# Designing a minibinder against a putative pre-16S rRNA nuclease

The target is a bacterial protein annotated as a putative pre-16S rRNA nuclease. Its binding site spans a loop, the strand that follows it and a neighbouring helical surface. A 68-residue minibinder meets this site with its second and third helices.

Target sequence: MPILSLDYGEKRVGVAVSDPENRVALKRETIVYHNQEKLMQALGRICREEKIERIVIGLPVSLSGKDSRQTKTVRDFAEYVKMKLNQDVVLEDERLTSKEAENSGASDLDSESARLILQTYLDKKSIDVIPDLIGDPD

Starting binder: MTEIEQLDAAFEELVENGASKSDLYDNFQMFYERLQKKYSSKKFRKLHKQMVPLLIKYKRKRAAKLNQ

The predicted pose of the binder on its target:
Amino acid sequence: MPILSLDYGEKRVGVAVSDPENRVALKRETIVYHNQEKLMQALGRICREEKIERIVIGLPVSLSGKDSRQTKTVRDFAEYVKMKLNQDVVLEDERLTSKEAENSGASDLDSESARLILQTYLDKKSIDVIPDLIGDPD
Amino acid sequence: MTEIEQLDAAFEELVENGASKSDLYDNFQMFYERLQKKYSSKKFRKLHKQMVPLLIKYKRKRAAKLNQ
Repeated sequence: MPILSLDYGEKRVGVAVSDPENRVALKRETIVYHNQEKLMQALGRICREEKIERIVIGLPVSLSGKDSRQTKTVRDFAEYVKMKLNQDVVLEDERLTSKEAENSGASDLDSESARLILQTYLDKKSIDVIPDLIGDPD
Repeated sequence: MTEIEQLDAAFEELVENGASKSDLYDNFQMFYERLQKKYSSKKFRKLHKQMVPLLIKYKRKRAAKLNQ
């Protein structure tokens, strides 16, 4: 079941969805919204159409690691999404992915950030990229 | 050239030219979407299983080049 990632902002939300095998993050169109209810409707449609089983939301933490106003806003948003969409929600530290998106030259930084957040999450879940198929390492 | 050989060549050129990880992902996605439209679901799944190891290979080659 695919995973949806969000780079939450107050006017725009970057979006990415995993492939069916949860190996590679694919960019989707950024959602432009004016109120939370409309945002939930858009996210709900995506979750139904893509059969999303988990939502990963980027968590902006300062370089010092201290919570900020933006950090609290994202935590509150995550709880709202969990309740309104009845979805499993995970927060992913985005400190390195946001800078990498800016350095990539991408024209849509929100969706690029969402893709990098999701790809980092997927890479952490991968145990072994090239398993030893011949011998037991033990 | 086969589809996989084309992707392999595209990744090789990108890494040689100093491309970012995002460039690799963009090229992967372009191939993914094109092949998904071009081939049956069965054929596409087979191609997809071959594309993923290539992406991993070139992410590693890129990282190694940056650490030199």

All structures and binding effects here are computed, not measured. Each variant is built on the template, meaning the best design so far, and compared with it.

## The edges of the site

Binder S20 grazes target S104, and binder V52 rests against target R23. Is the predicted effect of S20→H with V52→E on affinity positive, negative or null?

Result: Negative, so the template stays. H20 hydrogen-bonds to the backbone of target E100 and touches N103 and S104. E52 still reaches target R23 but brings a negative charge close to D19, a repulsion that may outweigh the histidine's gains.

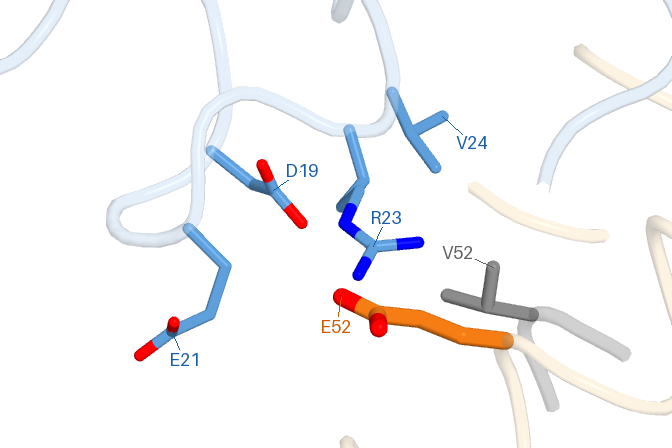
V52→E beside target D19, E21, R23 and V24, with the old side chain gray, the new one orange and target residues blue. Here and below, any dashes link polar atoms that lie close in one sampled model; the text goes by what most predictions agree on, which may be fewer bonds.

Binder K21 forms a salt bridge with target E100, and binder K49 forms one with target E21. Would you keep or drop a variant with K21→E and K49→R?

Result: Keep it; predicted binding improves, and this becomes the template. The new glutamate has no steady contact, while R49 retains the bridge to target E21. The binder shifts: its Y25 trades target L116 for V24, and its D26 loses a bridge to target R115. The new seating may suit the site better, but neither replacement can be credited alone.

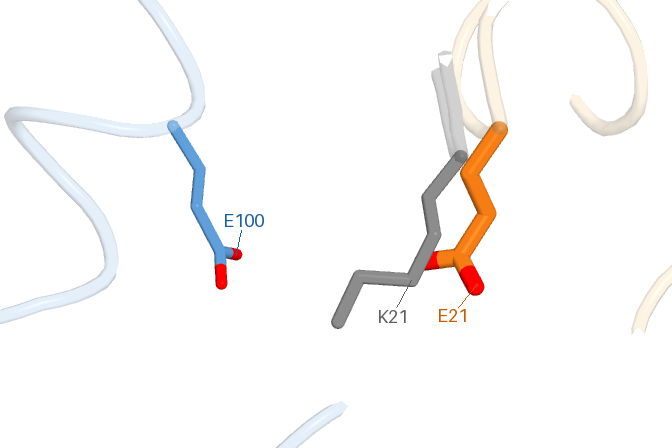
K21→E with target E100.

## Helix 2, the R49 bridge and the chain ends

Binder D26 pairs with target K27 and lies near E112. Binder Q29 packs against target L26 and K27 and hydrogen-bonds to the K27 backbone. Is predicted binding preserved with D26→I and Q29→M?

Result: No, it is greatly reduced, and the variant has no reliable modelled placement. Neither hydrophobic side chain can supply the salt bridge or hydrogen bond, so target K27 probably needs at least one of its polar partners.

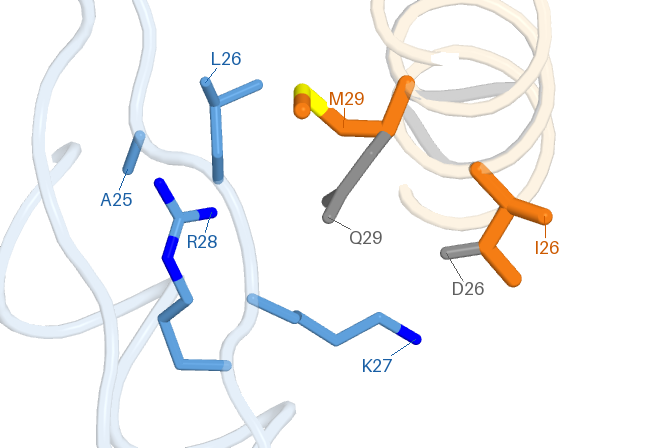
Q29→M and D26→I, overlaid on the template's pose, with target A25, L26, K27 and R28.

Binder Y25 lies against target V24, R115 and Q119, while binder R49 bridges to target E21. Do Y25→M and R49→M weaken or strengthen the modelled grip?

Result: They weaken it sharply. M25 reaches only target R115, and M49 just brushes target E21. Losing the broad aromatic ring, the charge pair or both could account for the drop.

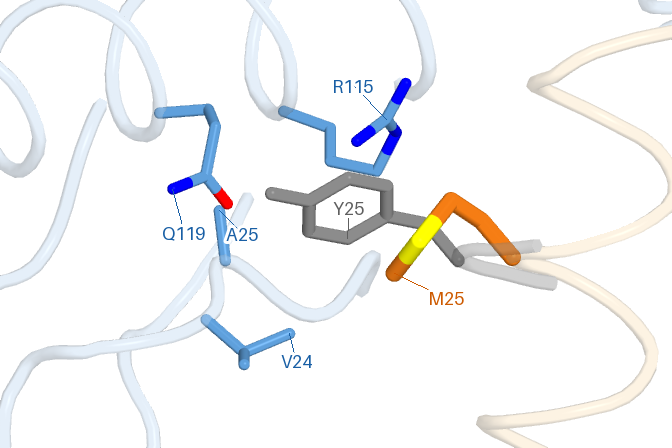
Y25→M with target V24, A25, R115 and Q119.

Binder A63, late in helix 3, has no steady target contact. True or false: A63→K changes predicted binding very little.

Result: True, and the template is unchanged. The longer, positively charged lysine finds no lasting partner either.

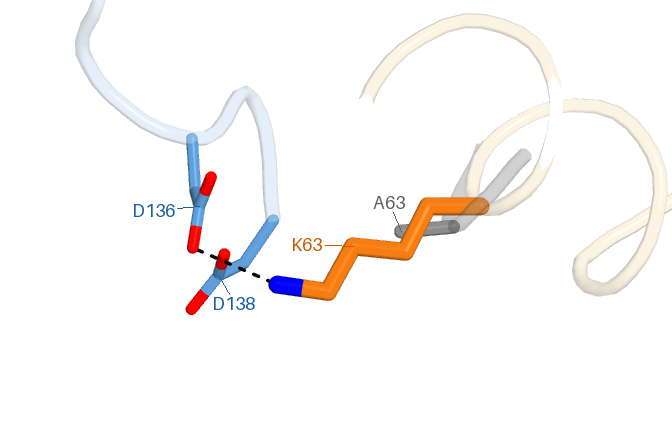
A63→K with target D136 and D138.

Binder T2, in the opening loop, also has no steady contact. Does T2→S improve predicted recognition of the target?

Result: No; recognition is essentially unaffected, and T2 stays. The serine is likewise away from the interface, where losing a methyl group should matter little.

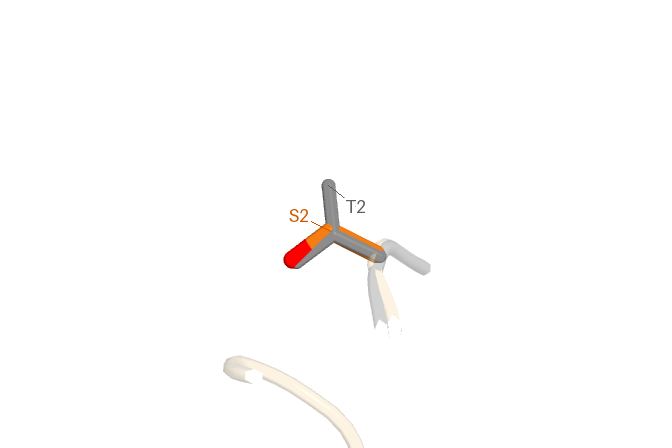
T2→S, with no target residue close enough to draw.

## Around the target's loop and strand

Binder H48 hydrogen-bonds to target D19 and packs against D19 and E21. Binder N27 has no steady contact. Is the predicted effect of N27→M with H48→N positive, negative or null?

Result: Positive, and both replacements join the template. N48 keeps the bond to target D19, while M27 stays out of contact. Binder Y32 and R45 now touch target P20, and binder R49 packs against target E21. The smaller asparagine may let the loop settle closer, though methionine could also help by favoring a helix.

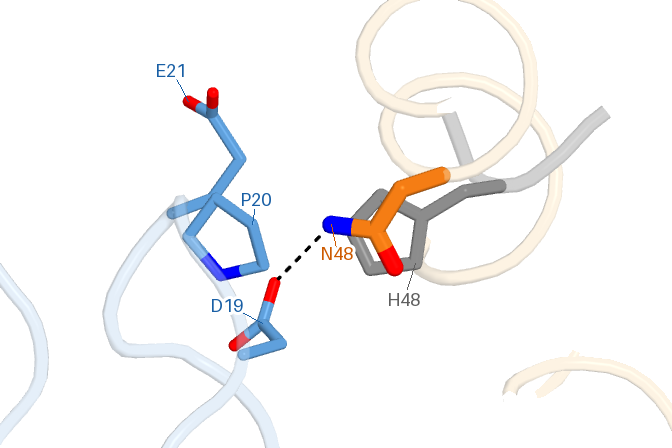
H48→N with target D19, P20 and E21.

Binder Q29 holds the target strand at L26 and K27, and binder N48 bonds to target D19. Would you keep or drop Q29→I with N48→P?

Result: Drop it; predicted binding suffers badly, and no dependable pose emerges. Both side chains lose their hydrogen-bonding groups, and proline may also distort helix 3.

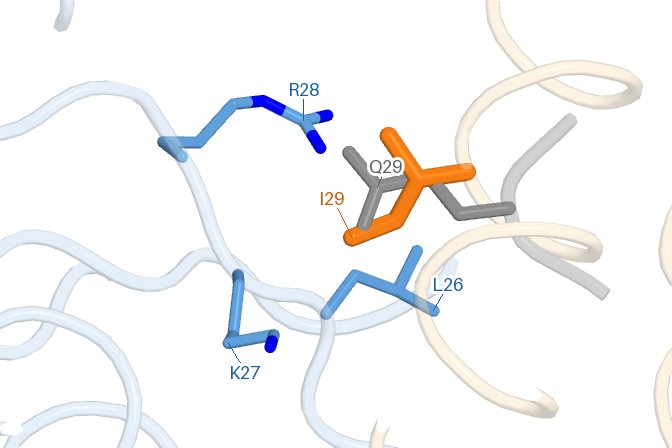
Q29→I with target L26, K27 and R28.

Start again from Q29 on the target strand and N48 on target D19. Is predicted binding preserved with Q29→N and N48→Y?

Result: No, it falls steeply. Yet N29 still touches target L26, bonds to the K27 backbone and adds a bond to R28, while Y48 retains target D19. Binder Y25 also gains a hydrogen bond to target Q119, and binder E33 a bridge to target R28. Packing is lost between position 29 and target K27, and between binder R45 and target P20, but the contacts do not explain so large a fall.

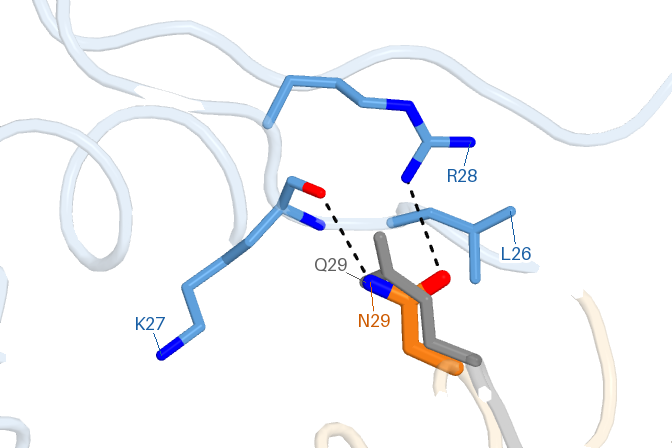
Q29→N with target L26, K27 and R28.

Binder K65, near the end of helix 3, makes no steady contact. Does K65→R weaken or strengthen the modelled grip?

Result: Neither; the grip is about the same, and K65 stays. Arginine keeps the charge and is equally uninvolved with the target.

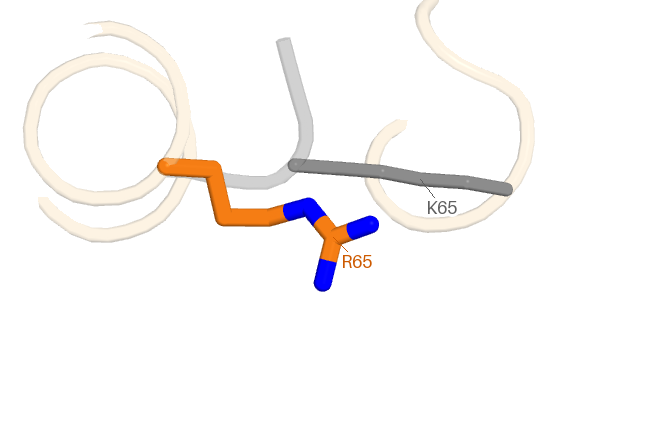
K65→R, with no target residue close enough to draw.

Binder F44 packs against target P20, while binder E33 has no steady partner. True or false: E33→M with F44→T changes predicted binding very little.

Result: False; it deteriorates greatly. Neither new residue holds a target contact, and binder Y32 loses its packing against target D19. Aromatic rings pack well against proline, and threonine is probably too small to substitute.

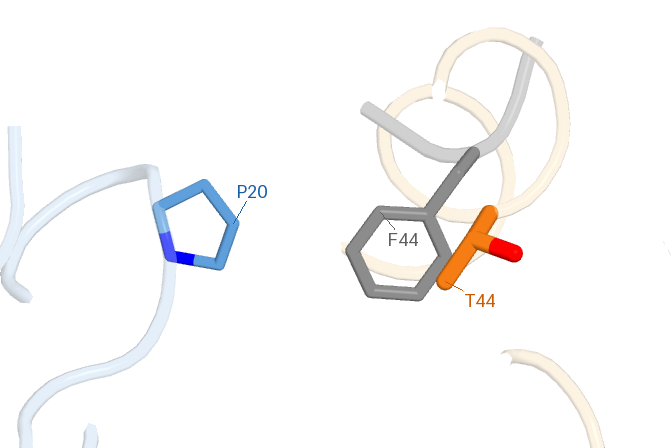
F44→T with target P20.

Take the same two binder residues, F44 against target P20 and the unpaired E33. Do E33→A and F44→I improve predicted recognition?

Result: No, it worsens by a wide margin. Again neither new residue makes steady contact, and binder Y32 slips from target D19. A hydrophobic side chain alone seems insufficient at 44, although both variants also remove E33, whose loss could contribute.

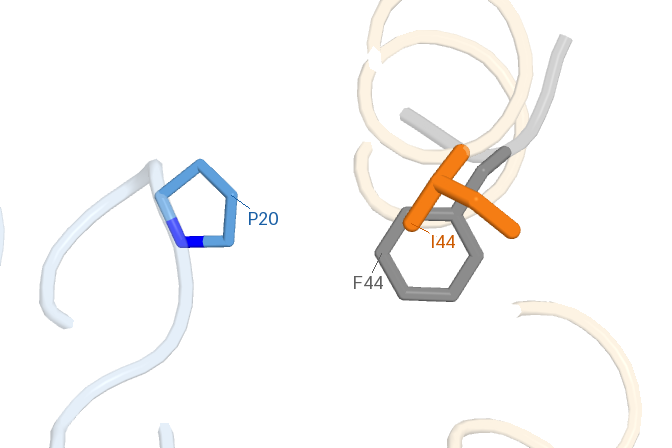
F44→I with target P20.

## The V24 patch and its charged neighbours

Binder F28 covers target V24 and L26. Is the predicted effect of F28→E positive, negative or null?

Result: Strongly negative, with no convincing bound arrangement. This lone replacement shows that position 28 matters, most likely because a carboxylate is costly to bury against two hydrophobic side chains.

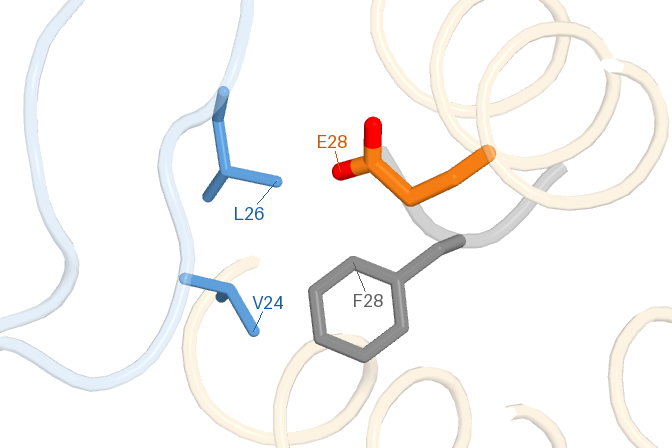
F28→E with target V24 and L26.

Binder L55 shares target V24 with F28, which also touches target L26. Would you keep or drop F28→R with L55→I?

Result: Drop it; predicted binding is far poorer, and the binder's position is uncertain. The patch appears to accept a positive charge no better than a negative one, though the branched I55 may share the blame.

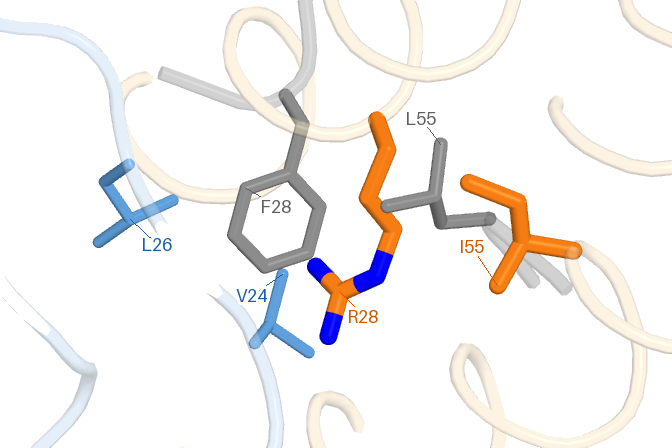
F28→R and L55→I with target V24 and L26.

Binder S22 lightly touches target E112 and R115, and binder D26 pairs with target K27. Is predicted binding preserved with S22→D and D26→E?

Result: No, it is reduced. D22 gains a bridge to target R115 and E26 keeps the one to target K27, but both acids sit near target E112. Repulsion there plausibly outweighs the added bridge.

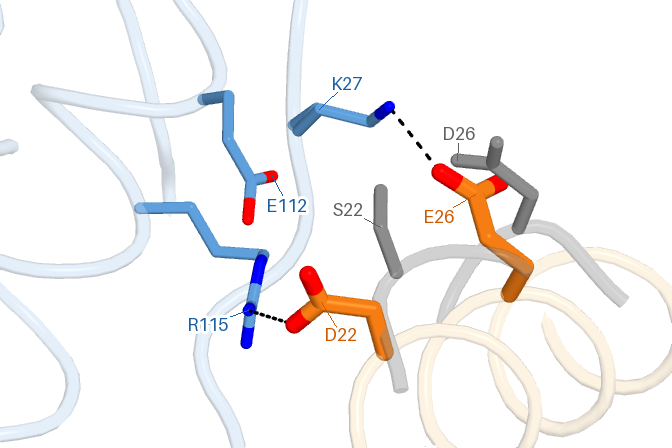
S22→D and D26→E with target K27, E112 and R115.

Binder V52 sits against target R23 and V24. Does V52→I weaken or strengthen the modelled grip?

Result: It strengthens it, and the variant becomes the template. I52 packs against target E21 and R23, giving up V24. Its extra carbon probably fits against the nonpolar stems of those charged residues, without the charge that glutamate brought near target D19.

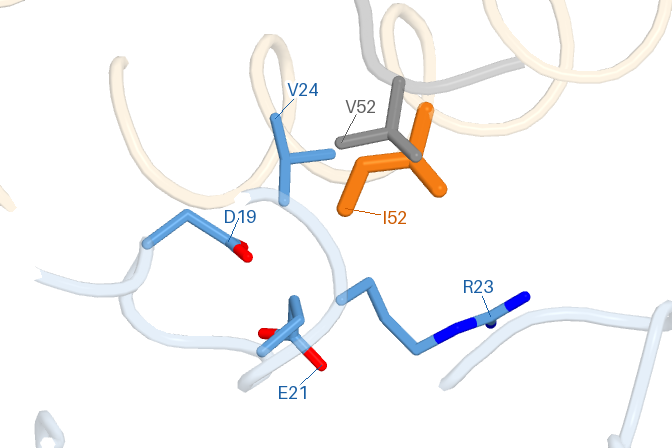
V52→I with target D19, E21, R23 and V24.

## What this target wants from a binder

The best design carries K21→E, N27→M, H48→N, K49→R and V52→I. It is predicted to bind far better than the starting binder, with a confidently modelled interface.

Final binder: MTEIEQLDAAFEELVENGASESDLYDMFQMFYERLQKKYSSKKFRKLNRQMIPLLIKYKRKRAAKLNQ

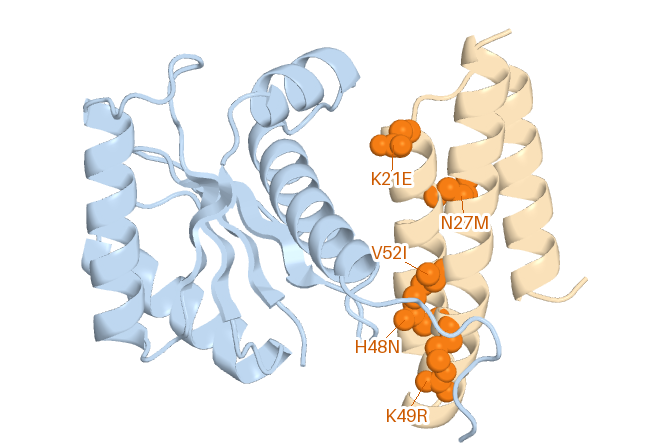
The final complex, with the target pale blue, the binder pale orange and side chains that differ from the start as orange spheres.

The predictions favor a hydrophobic centre, with binder F28 over target V24 and L26, L55 beside V24, and I52 against target E21 and R23. Aromatic rings flank it: binder Y25 spans target V24, R115 and Q119, and binder Y32 covers target D19, P20 and L26. F44 also looks worth keeping, along with E33, although its contact with target P20 is not a steady feature of the final model.

Around that centre, the models favor well-matched polar partners: binder Q29 for the target K27 backbone, D26 for the K27 charge, N48 for target D19, R49 for target E21 and a neutral S22 for target E112. Much of this evidence comes from paired replacements, so individual contributions remain uncertain.

The predictions argue against charge at binder position 28, extra acids near target D19 or E112, and hydrophobic substitutes for the polar anchors. The replacements at binder positions 2, 63 and 65 make little computed difference.